# Side-chain replacements in a minibinder against an AraC/XylS-type domain

The target is an HTH araC/xylS-type domain-containing protein from Chitinophagaceae.

Target sequence: MKKYICTAADRKKIIKAKDILDAEFNKPFSLNRLARKTGMNPTKLCELFKETQLFTPYEFLIELRAEEAIELLLKTKLRIYEIARKCGYATTEPFSKMYKRHTGMAPSKWRKLQLSAPKGTYPLIMKPLLPARYRNI

Starting minibinder sequence: MSRSERRDAWLEALKRPPFSEIHERVAREYRLTPEEKRLVLIPLLSHLRRNYPDGGEPSPSEEEVREAVREAEELVRRMR

In silico complex, binder last:
């Protein structure tokens, strides 16, 4: 059941939230801080963000971090822990877990596979982050 | 094109044919709840990201459309 109606003013606040997340994806996530910066109730922000952007703000952040990690793995020789820190992870383990969940394999293995493949070929596999009740899918 | 602009382009493409038609057809055929209907957009977005990584205007073949339908239906089966 839909709890909130997304007004034109709300859409502007959602765009602001997207810009904040895009600029600050490598910083600790706080829904309350994001809500304060956009002037929106945290629950309303989460619901309307999900409605307009397909993802919750946290899920959107994870997508941004995964995209940055992919770029760094392909375009640099940074070690995995350096990439983890650039993506907002203090240590390698949580970063590798997020990366494996998002792409299907560990970052070092993924990089090795991609660097040995012809340019422009897939296997960039991006798995969607689903709500908890669907995680066995 | 920026990361944000590519994502916006993919989200906009979901609102137009043929992806909007795929979405509505799957939602109707499987009598999806409002939440399920929104979730089915995820495999369609993944399809756009995979096939149009630079955010360009989609020009899908009939085979690509069938693939997108199959991907959406697969998620529906896993939710049920």
């Amino acid at each position: 059941m839909k709890k909130y109606i997304c007004t034109a003013a709300d859409r502007k606040k959602i765009i602001k939230a997207k810009d904040i997340l895009d600029a600050e994806f490598n910083k600790p996530f706080s829904l309350n801080r994001l809500a304060r910066k956009t002037g929106m109730n945290p629950t309303k922000l989460c619901e309307l963000f999900k409605e307009t952007q397909l993802f919750t703000p946290y899920e959107f952040l994870i997508e941004l971090r995964a995209e940055e990690a992919i770029e760094l793995l392909l375009k640099t020789k940074l070690r995995i822990y350096e990439i983890a820190r650039k993506c907002g992870y203090a240590t390698t383990e949580p970063f590798s877990k997020m990366y494996k969940r998002h792409t299907g394999m560990a970052p070092s293995k993924w990089r090795k596979l991609q660097l040995s493949a012809p340019k422009g070929t897939y296997p960039l596999i991006m798995k969607p982050l689903l709500p908890a009740r669907y995680r066995n899918i | 094109m920026s990361r944000s602009e590519r994502r916006d382009a993919w989200l906009e493409a979901l609102k137009r044919p043929p992806f909007s038609e795929i979405h509505e057809r799957v939602a109707r055929e499987y009598r999806l709840t409002p939440e399920e209907k929104r979730l089915v957009l995820i495999p369609l977005l993944s399809h756009l990201r995979r096939n149009y990584p630079d955010g360009g205007e989609p020009s899908p073949s009939e085979e690509e459309v069938r693939e997108a339908v199959r991907e959406a239906e697969e998620l529906v089966r896993r939710m049920r």

Every structure and every statement about binding here comes from computation, not from measurement.

## p.Arg7Ala/p.Ile42Ala

In the starting binder, Arg7 on helix 1 lies against target Phe60 and forms a salt bridge with target Glu67, while Ile42 on helix 3 contacts target Leu54, Pro128 and Leu130. Shortening both to alanine is expected to reduce affinity greatly. No reliable bound arrangement emerges. The loss of a charge pair and of nonpolar surface is a plausible cause, though the two replacements cannot be judged separately. The starting design remains the current lead.

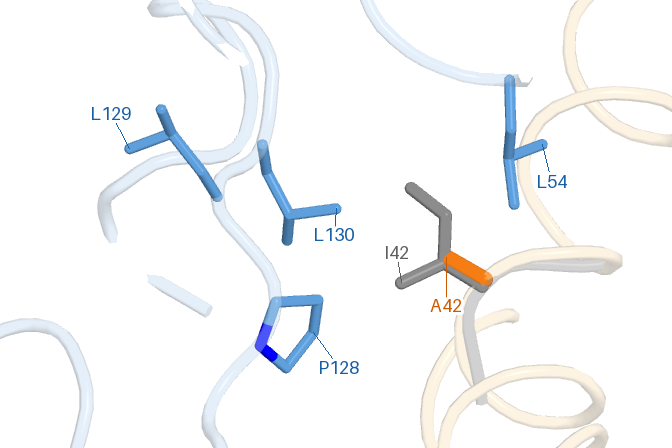
The p.Ile42Ala replacement, superimposed on the starting pose, with the old side chain in gray, the new in orange, and target Leu54, Pro128, Leu129 and Leu130 in blue. Throughout, dashed lines are the polar contacts of just the one model drawn; a bond that most other predictions lack is treated as absent in the text.

## p.Leu45Tyr

Binder Leu45, on helix 3, rests against target Leu54 and Phe55. A tyrosine here is expected to enhance affinity, and this variant becomes the current lead. Tyr45 keeps both partners, and its broad ring may cover their hydrophobic surface more fully. Elsewhere, binder Arg3 trades salt bridges with target Asp22 and Glu67 for one with Glu71, so the benefit need not be entirely local.

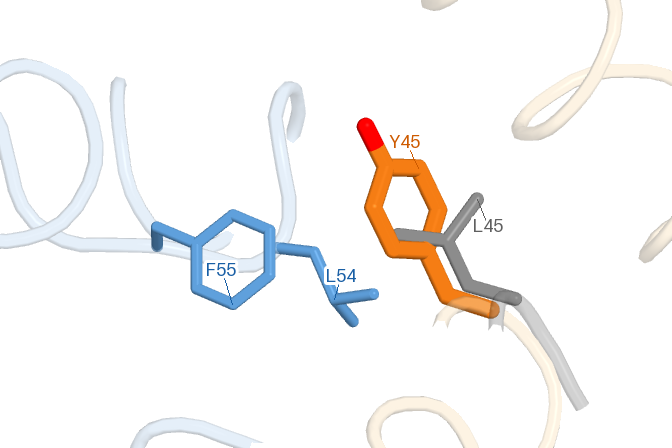
The p.Leu45Tyr replacement beside target Leu54 and Phe55.

## p.Arg3Pro/p.Leu11Ala

On helix 1, binder Arg3 lies along target Glu67 and Glu68 and pairs with Glu68 and Glu71; binder Leu11 contacts target Gln53 and Leu54. With proline and alanine in their places, a large reduction in affinity is expected. The variant cannot be placed on the target with confidence. Proline removes a positive charge and may disturb the helix, while alanine offers less surface, and either could contribute.

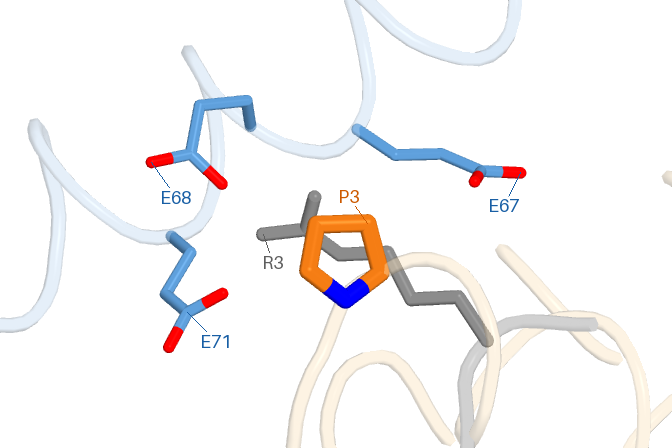
The p.Arg3Pro replacement with target Glu67, Glu68 and Glu71.

## p.Arg3Lys/p.Arg50His

Binder Arg3, facing the same glutamates, now becomes lysine, and binder Arg50, which has no consistent partner in the current lead, becomes histidine. Predicted affinity is about the same, and neither replacement is kept. Lys3 retains the salt bridge to target Glu71, and His50 hydrogen-bonds to the backbone of target Leu124, while binder Ile42 loses target Leu130. Preserving the charge at position 3 may suffice, although gains and losses could also cancel.

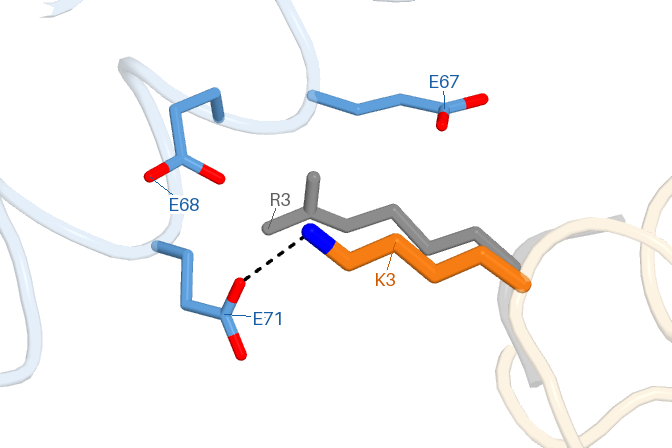
Target Glu67, Glu68 and Glu71 around the p.Arg3Lys replacement.

## p.Leu39Ala/p.Pro43Leu

Both replacements fall in helix 3, where binder Leu39 meets target Pro131 and Tyr134 and binder Pro43 only grazes target Pro128. Together they are expected to enhance affinity greatly, and both join Tyr45 in the current lead.

Ala39 and Leu43 keep the contacts of their predecessors. However, binder Glu35 gains a salt bridge with target Lys50, and binder Arg38 now contacts target Leu54 and pairs with target Glu59. A smaller residue at 39 may let the helix settle closer, and removing a proline may regularize its backbone hydrogen bonding. Neither replacement can be credited alone.

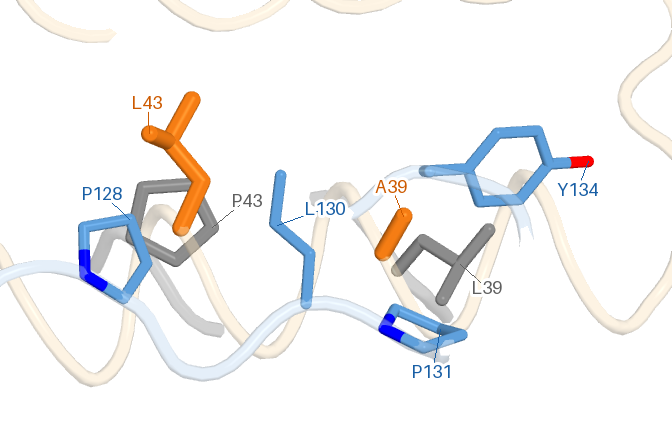
The p.Leu39Ala/p.Pro43Leu replacements with target Pro128, Leu130, Pro131 and Tyr134.

## p.Arg66Glu

Binder Arg66, on helix 4, makes no lasting contact with the target. Reversing its charge is expected to leave affinity essentially unchanged, so the current lead stands. Glu66 also finds no partner, probably because it lies outside the interface.

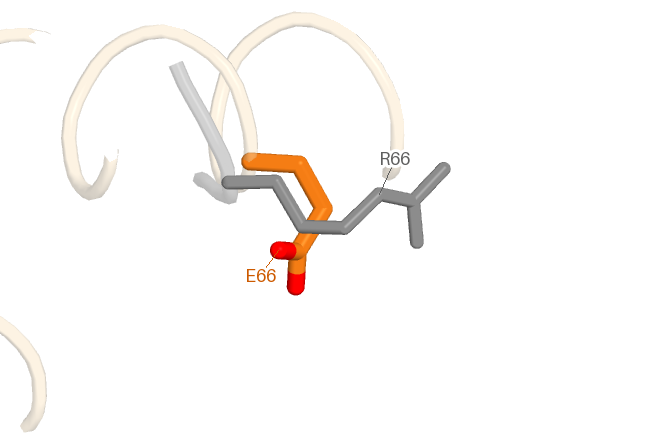
The p.Arg66Glu replacement, with no target residue near enough to show.

## p.Leu14Met/p.Ala39Leu

Binder Leu14, which brushes target Leu54 from helix 1, becomes methionine, and binder Ala39, against target Pro131 and Tyr134, returns to leucine. The expected result is a sharp reduction in affinity. Both new residues keep the old contacts, but binder Arg38 loses target Pro131. This fits the idea that bulk at 39 hinders the seating of helix 3, although an effect of Met14 cannot be excluded.

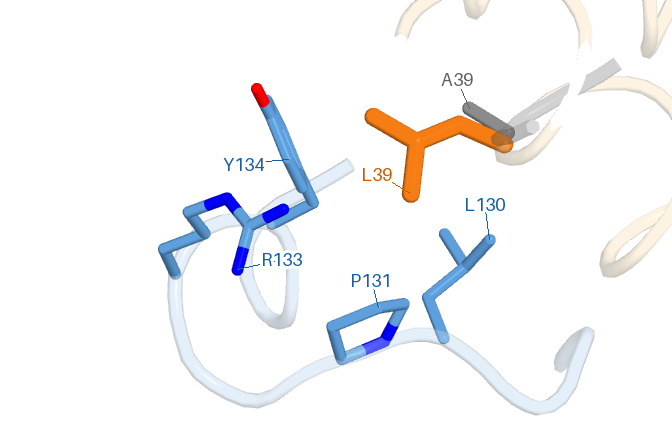
The p.Ala39Leu replacement near target Leu130, Pro131, Arg133 and Tyr134.

## p.Ile42Pro

In the current lead, binder Ile42 nestles among target Leu54, Phe55 and the loop from Pro128 to Pro131. Proline at this position is expected to reduce affinity severely. Pro42 reaches only Leu54 of that group, and binder Glu35 and Arg38 both leave target Lys50, with Glu35 turning to target Arg133. Proline probably fills the hydrophobic site poorly and, lacking a backbone amide hydrogen, also distorts the helix.

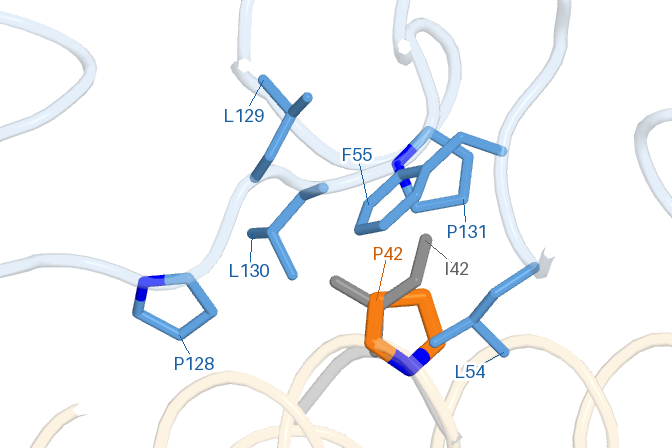
The p.Ile42Pro replacement among target Leu54, Phe55 and Pro128 through Pro131.

## p.Glu35Trp

Binder Glu35, early in helix 3, forms a salt bridge with target Lys50. Exchanging it for tryptophan is expected to reduce affinity. Trp35 merely skims target Arg133 and Tyr134, while binder Arg38 loses its side-on contact with target Leu54 and binder Ala39 loses target Pro131. The large ring apparently finds too little surface to compensate for the charge pair.

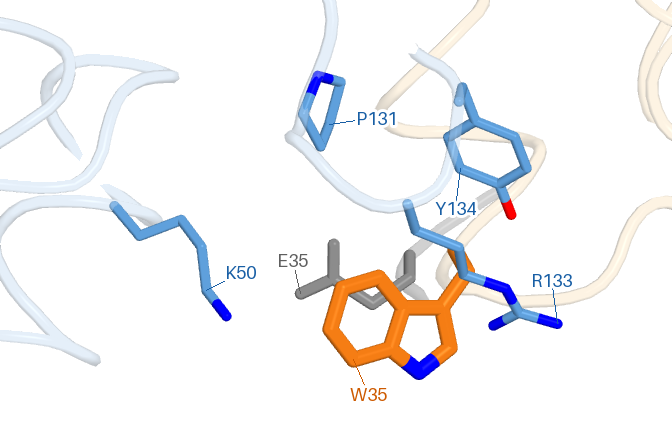
The p.Glu35Trp replacement with target Lys50, Pro131, Arg133 and Tyr134.

## p.Leu41His

Binder Leu41, also on helix 3, leans against target Leu54. Little change in affinity is expected from histidine, and the current lead keeps leucine. His41 preserves the contact, and binder Arg49 gains a hydrogen bond to the backbone of target Met126. The position may be exposed enough to accommodate a polar ring.

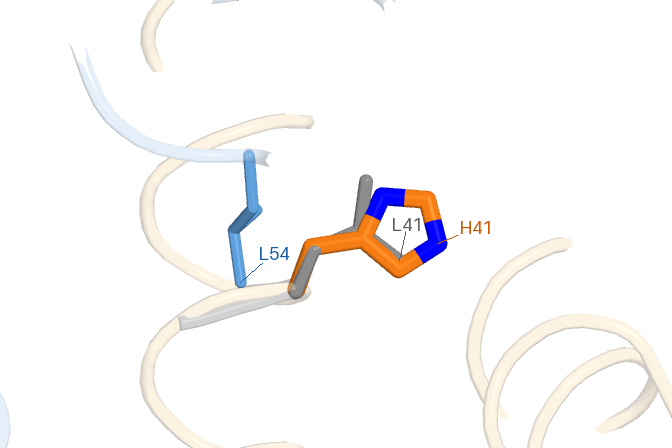
Target Leu54 beside the p.Leu41His replacement.

## p.Asp8Trp/p.Ala39Met

Binder Asp8, on helix 1, pairs with target Lys18, and binder Ala39 sits against target Pro131 and Tyr134. Enlarging them to tryptophan and methionine is expected to reduce affinity. Trp8 has no stable partner, and Met39 makes only glancing contact with target Leu130 and Pro131. Binder Arg49 gains a hydrogen bond to target His102, but binder Leu11, Arg38 and Ile42 lose target Gln53, Pro131 and Leu129, respectively. The missing salt bridge, crowding at 39, or both may be responsible.

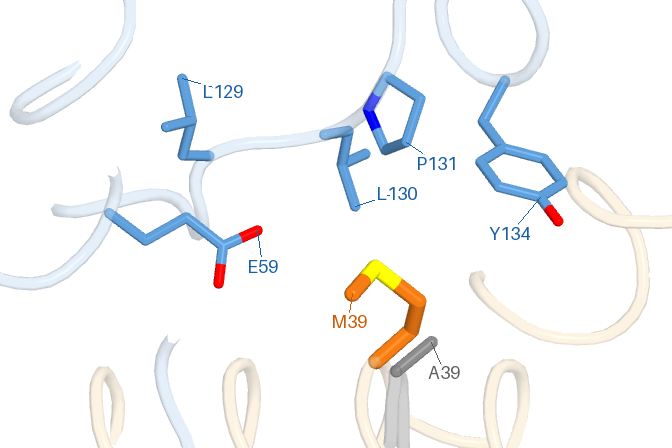
The p.Ala39Met replacement with target Glu59, Leu129, Leu130, Pro131 and Tyr134.

## p.Leu11Arg

Arginine replaces binder Leu11, the neighbor of target Gln53 and Leu54. Affinity is expected to stay roughly level, and the replacement is not adopted. Arg11 still contacts target Gln53, although its charge approaches the similarly positive target Lys18. Its long aliphatic stem may partly stand in for leucine.

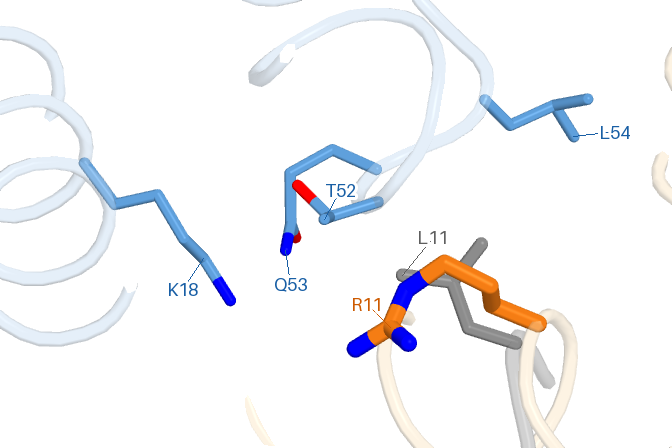
The p.Leu11Arg replacement near target Lys18, Thr52, Gln53 and Leu54.

## p.Pro34Val

Binder Pro34, at the beginning of helix 3, lightly touches target Met1. Valine makes no appreciable difference to expected affinity, so proline stays. Val34 has no persistent target contact, suggesting that the original one contributes little.

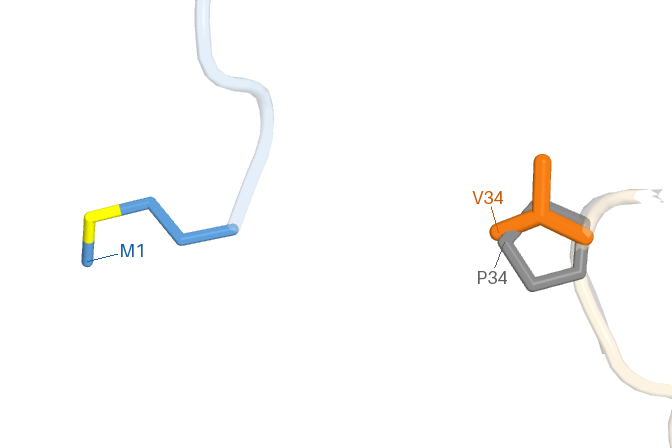
The p.Pro34Val replacement and target Met1.

## p.Arg7Lys/p.Arg38Asp

Binder Arg7 pairs with target Asp22 and Glu67 and lies against target Phe60. Binder Arg38 pairs with target Glu59, hydrogen-bonds to the backbone of target Leu54, and contacts target Leu54, Pro131 and, despite their shared charge, Lys50. Replacing these arginines with lysine and aspartate is expected to reduce affinity greatly.

Lys7 retains target Phe60 and Glu67, whereas Asp38 only grazes target Tyr134. Binder Glu35 moves from target Lys50 to Tyr134, and binder Ala39 and Ile42 each lose some contact with the target loop. The short, acidic residue at 38 seems the likelier cause, but this variant does not isolate it.

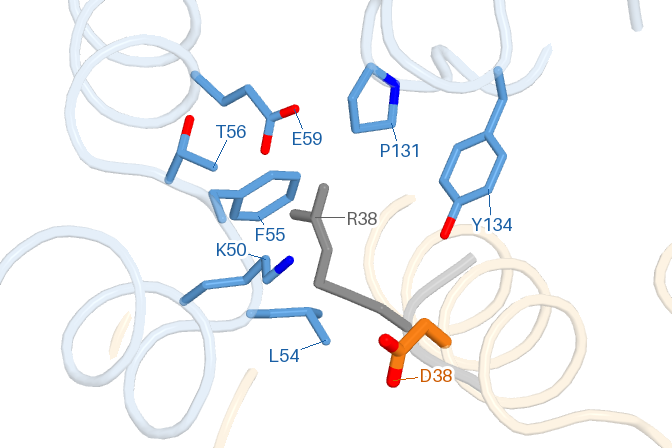
The p.Arg38Asp replacement with target residues including Lys50, Leu54, Glu59, Pro131 and Tyr134.

## p.Glu36Pro

Binder Glu36 has only marginal contact with target Tyr134. Proline is expected to be about neutral for affinity and is not carried forward. Pro36 rests more fully against that tyrosine. It is probably tolerated because the first turn of a helix has little need of the amide hydrogen that proline lacks.

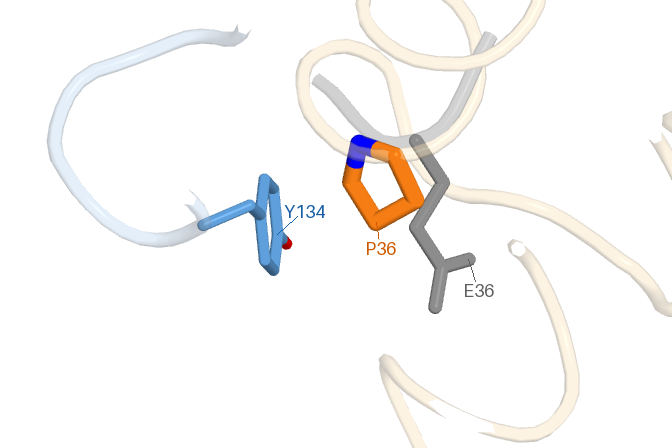
Target Tyr134 next to the p.Glu36Pro replacement.

## p.Asp8Leu

This variant changes only binder Asp8, the salt-bridge partner of target Lys18. A large reduction in affinity is expected. Leu8 finds no regular partner and the binder shifts, loosening binder Arg3, Leu11 and Arg38 from target Glu67, Gln53 and Leu54, respectively. The charge pair therefore appears to help position the binder as a whole.

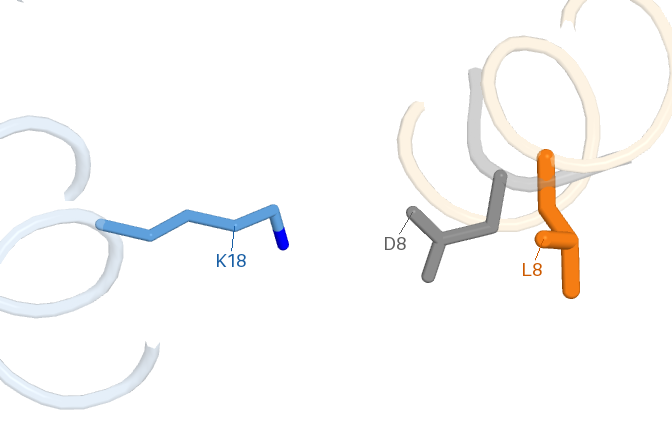
The p.Asp8Leu replacement with target Lys18.

## p.Arg3Tyr

Binder Arg3 lies along target Glu67 and pairs with target Glu68 and Glu71. Tyrosine in its place is expected to reduce affinity sharply. Tyr3 contacts target Glu63, Leu64 and Glu67, making a hydrogen bond to Glu63. Binder Arg7 switches its salt bridge from target Glu67 to Glu63, binder Arg6 takes up Glu67, and binder Arg38 loosens from target Leu54. These new interactions apparently cannot substitute for a positive charge beside target Glu68 and Glu71.

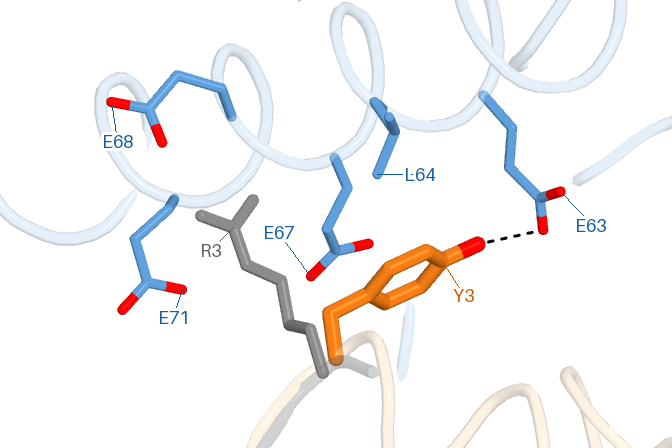
The p.Arg3Tyr replacement among target Glu63, Leu64, Glu67, Glu68 and Glu71.

## p.Asp8Ile/p.Glu35Gly

Binder Asp8 and Glu35 pair with target Lys18 and Lys50, respectively. Converting them to isoleucine and glycine is expected to reduce affinity. Ile8 scarcely reaches target Lys18, Gly35 just brushes target Tyr134, and binder Arg38 no longer lies snugly against target Leu54 or Pro131. The lost salt bridges are a likely cause, though the contacts do not explain why the penalty is milder than for p.Asp8Leu alone.

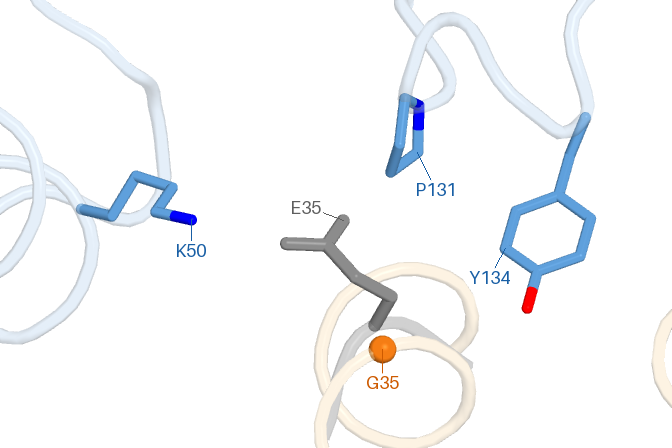
The p.Glu35Gly replacement with target Lys50, Pro131 and Tyr134.

## The final design: p.Leu39Ala/p.Pro43Leu/p.Leu45Tyr

The best design overall carries these three replacements, all in helix 3. Its interface is modelled with confidence, and its predicted affinity is far higher than that of the starting design.

Final sequence: MSRSERRDAWLEALKRPPFSEIHERVAREYRLTPEEKRAVLILLYSHLRRNYPDGGEPSPSEEEVREAVREAEELVRRMR

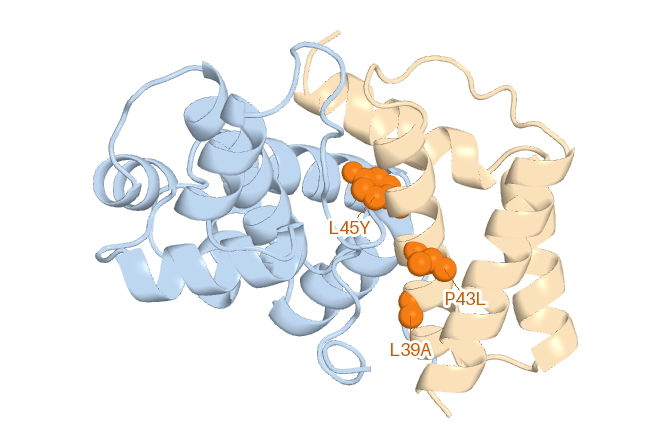
The final complex, with the target in pale blue, the binder in pale orange, and side chains that differ from the start as orange spheres.

The predictions favor a hydrophobic center flanked by complementary charges. On binder helix 3, Ile42 supplies a branched nonpolar side chain between target Leu54, Phe55 and the Pro128 to Pro131 loop, and tyrosine is preferred to leucine at 45. A small alanine at 39 is favored in combination with leucine instead of proline at 43. Binder Ser46 and Arg49 add hydrogen bonds to the target backbone, and binder Leu75, Arg78 and Met79 cover the target's C-terminal stretch, although none of these five is varied here.

Around that center, the models favor positive binder residues at 3 and 7, facing the acidic target patch around Glu67, and at 38, facing target Glu59. The evidence for 7 and 38 comes only from paired replacements. Acidic binder residues at 8 and 35 suit target Lys18 and Lys50. Binder positions 11, 34, 36, 41 and 66 each tolerate a single replacement without predicted gain.

The predictions argue against proline in the middle of helix 3, probably against bulk at 39, and against trading a well-placed charge for a hydrophobic or aromatic side chain, even one that makes new contacts.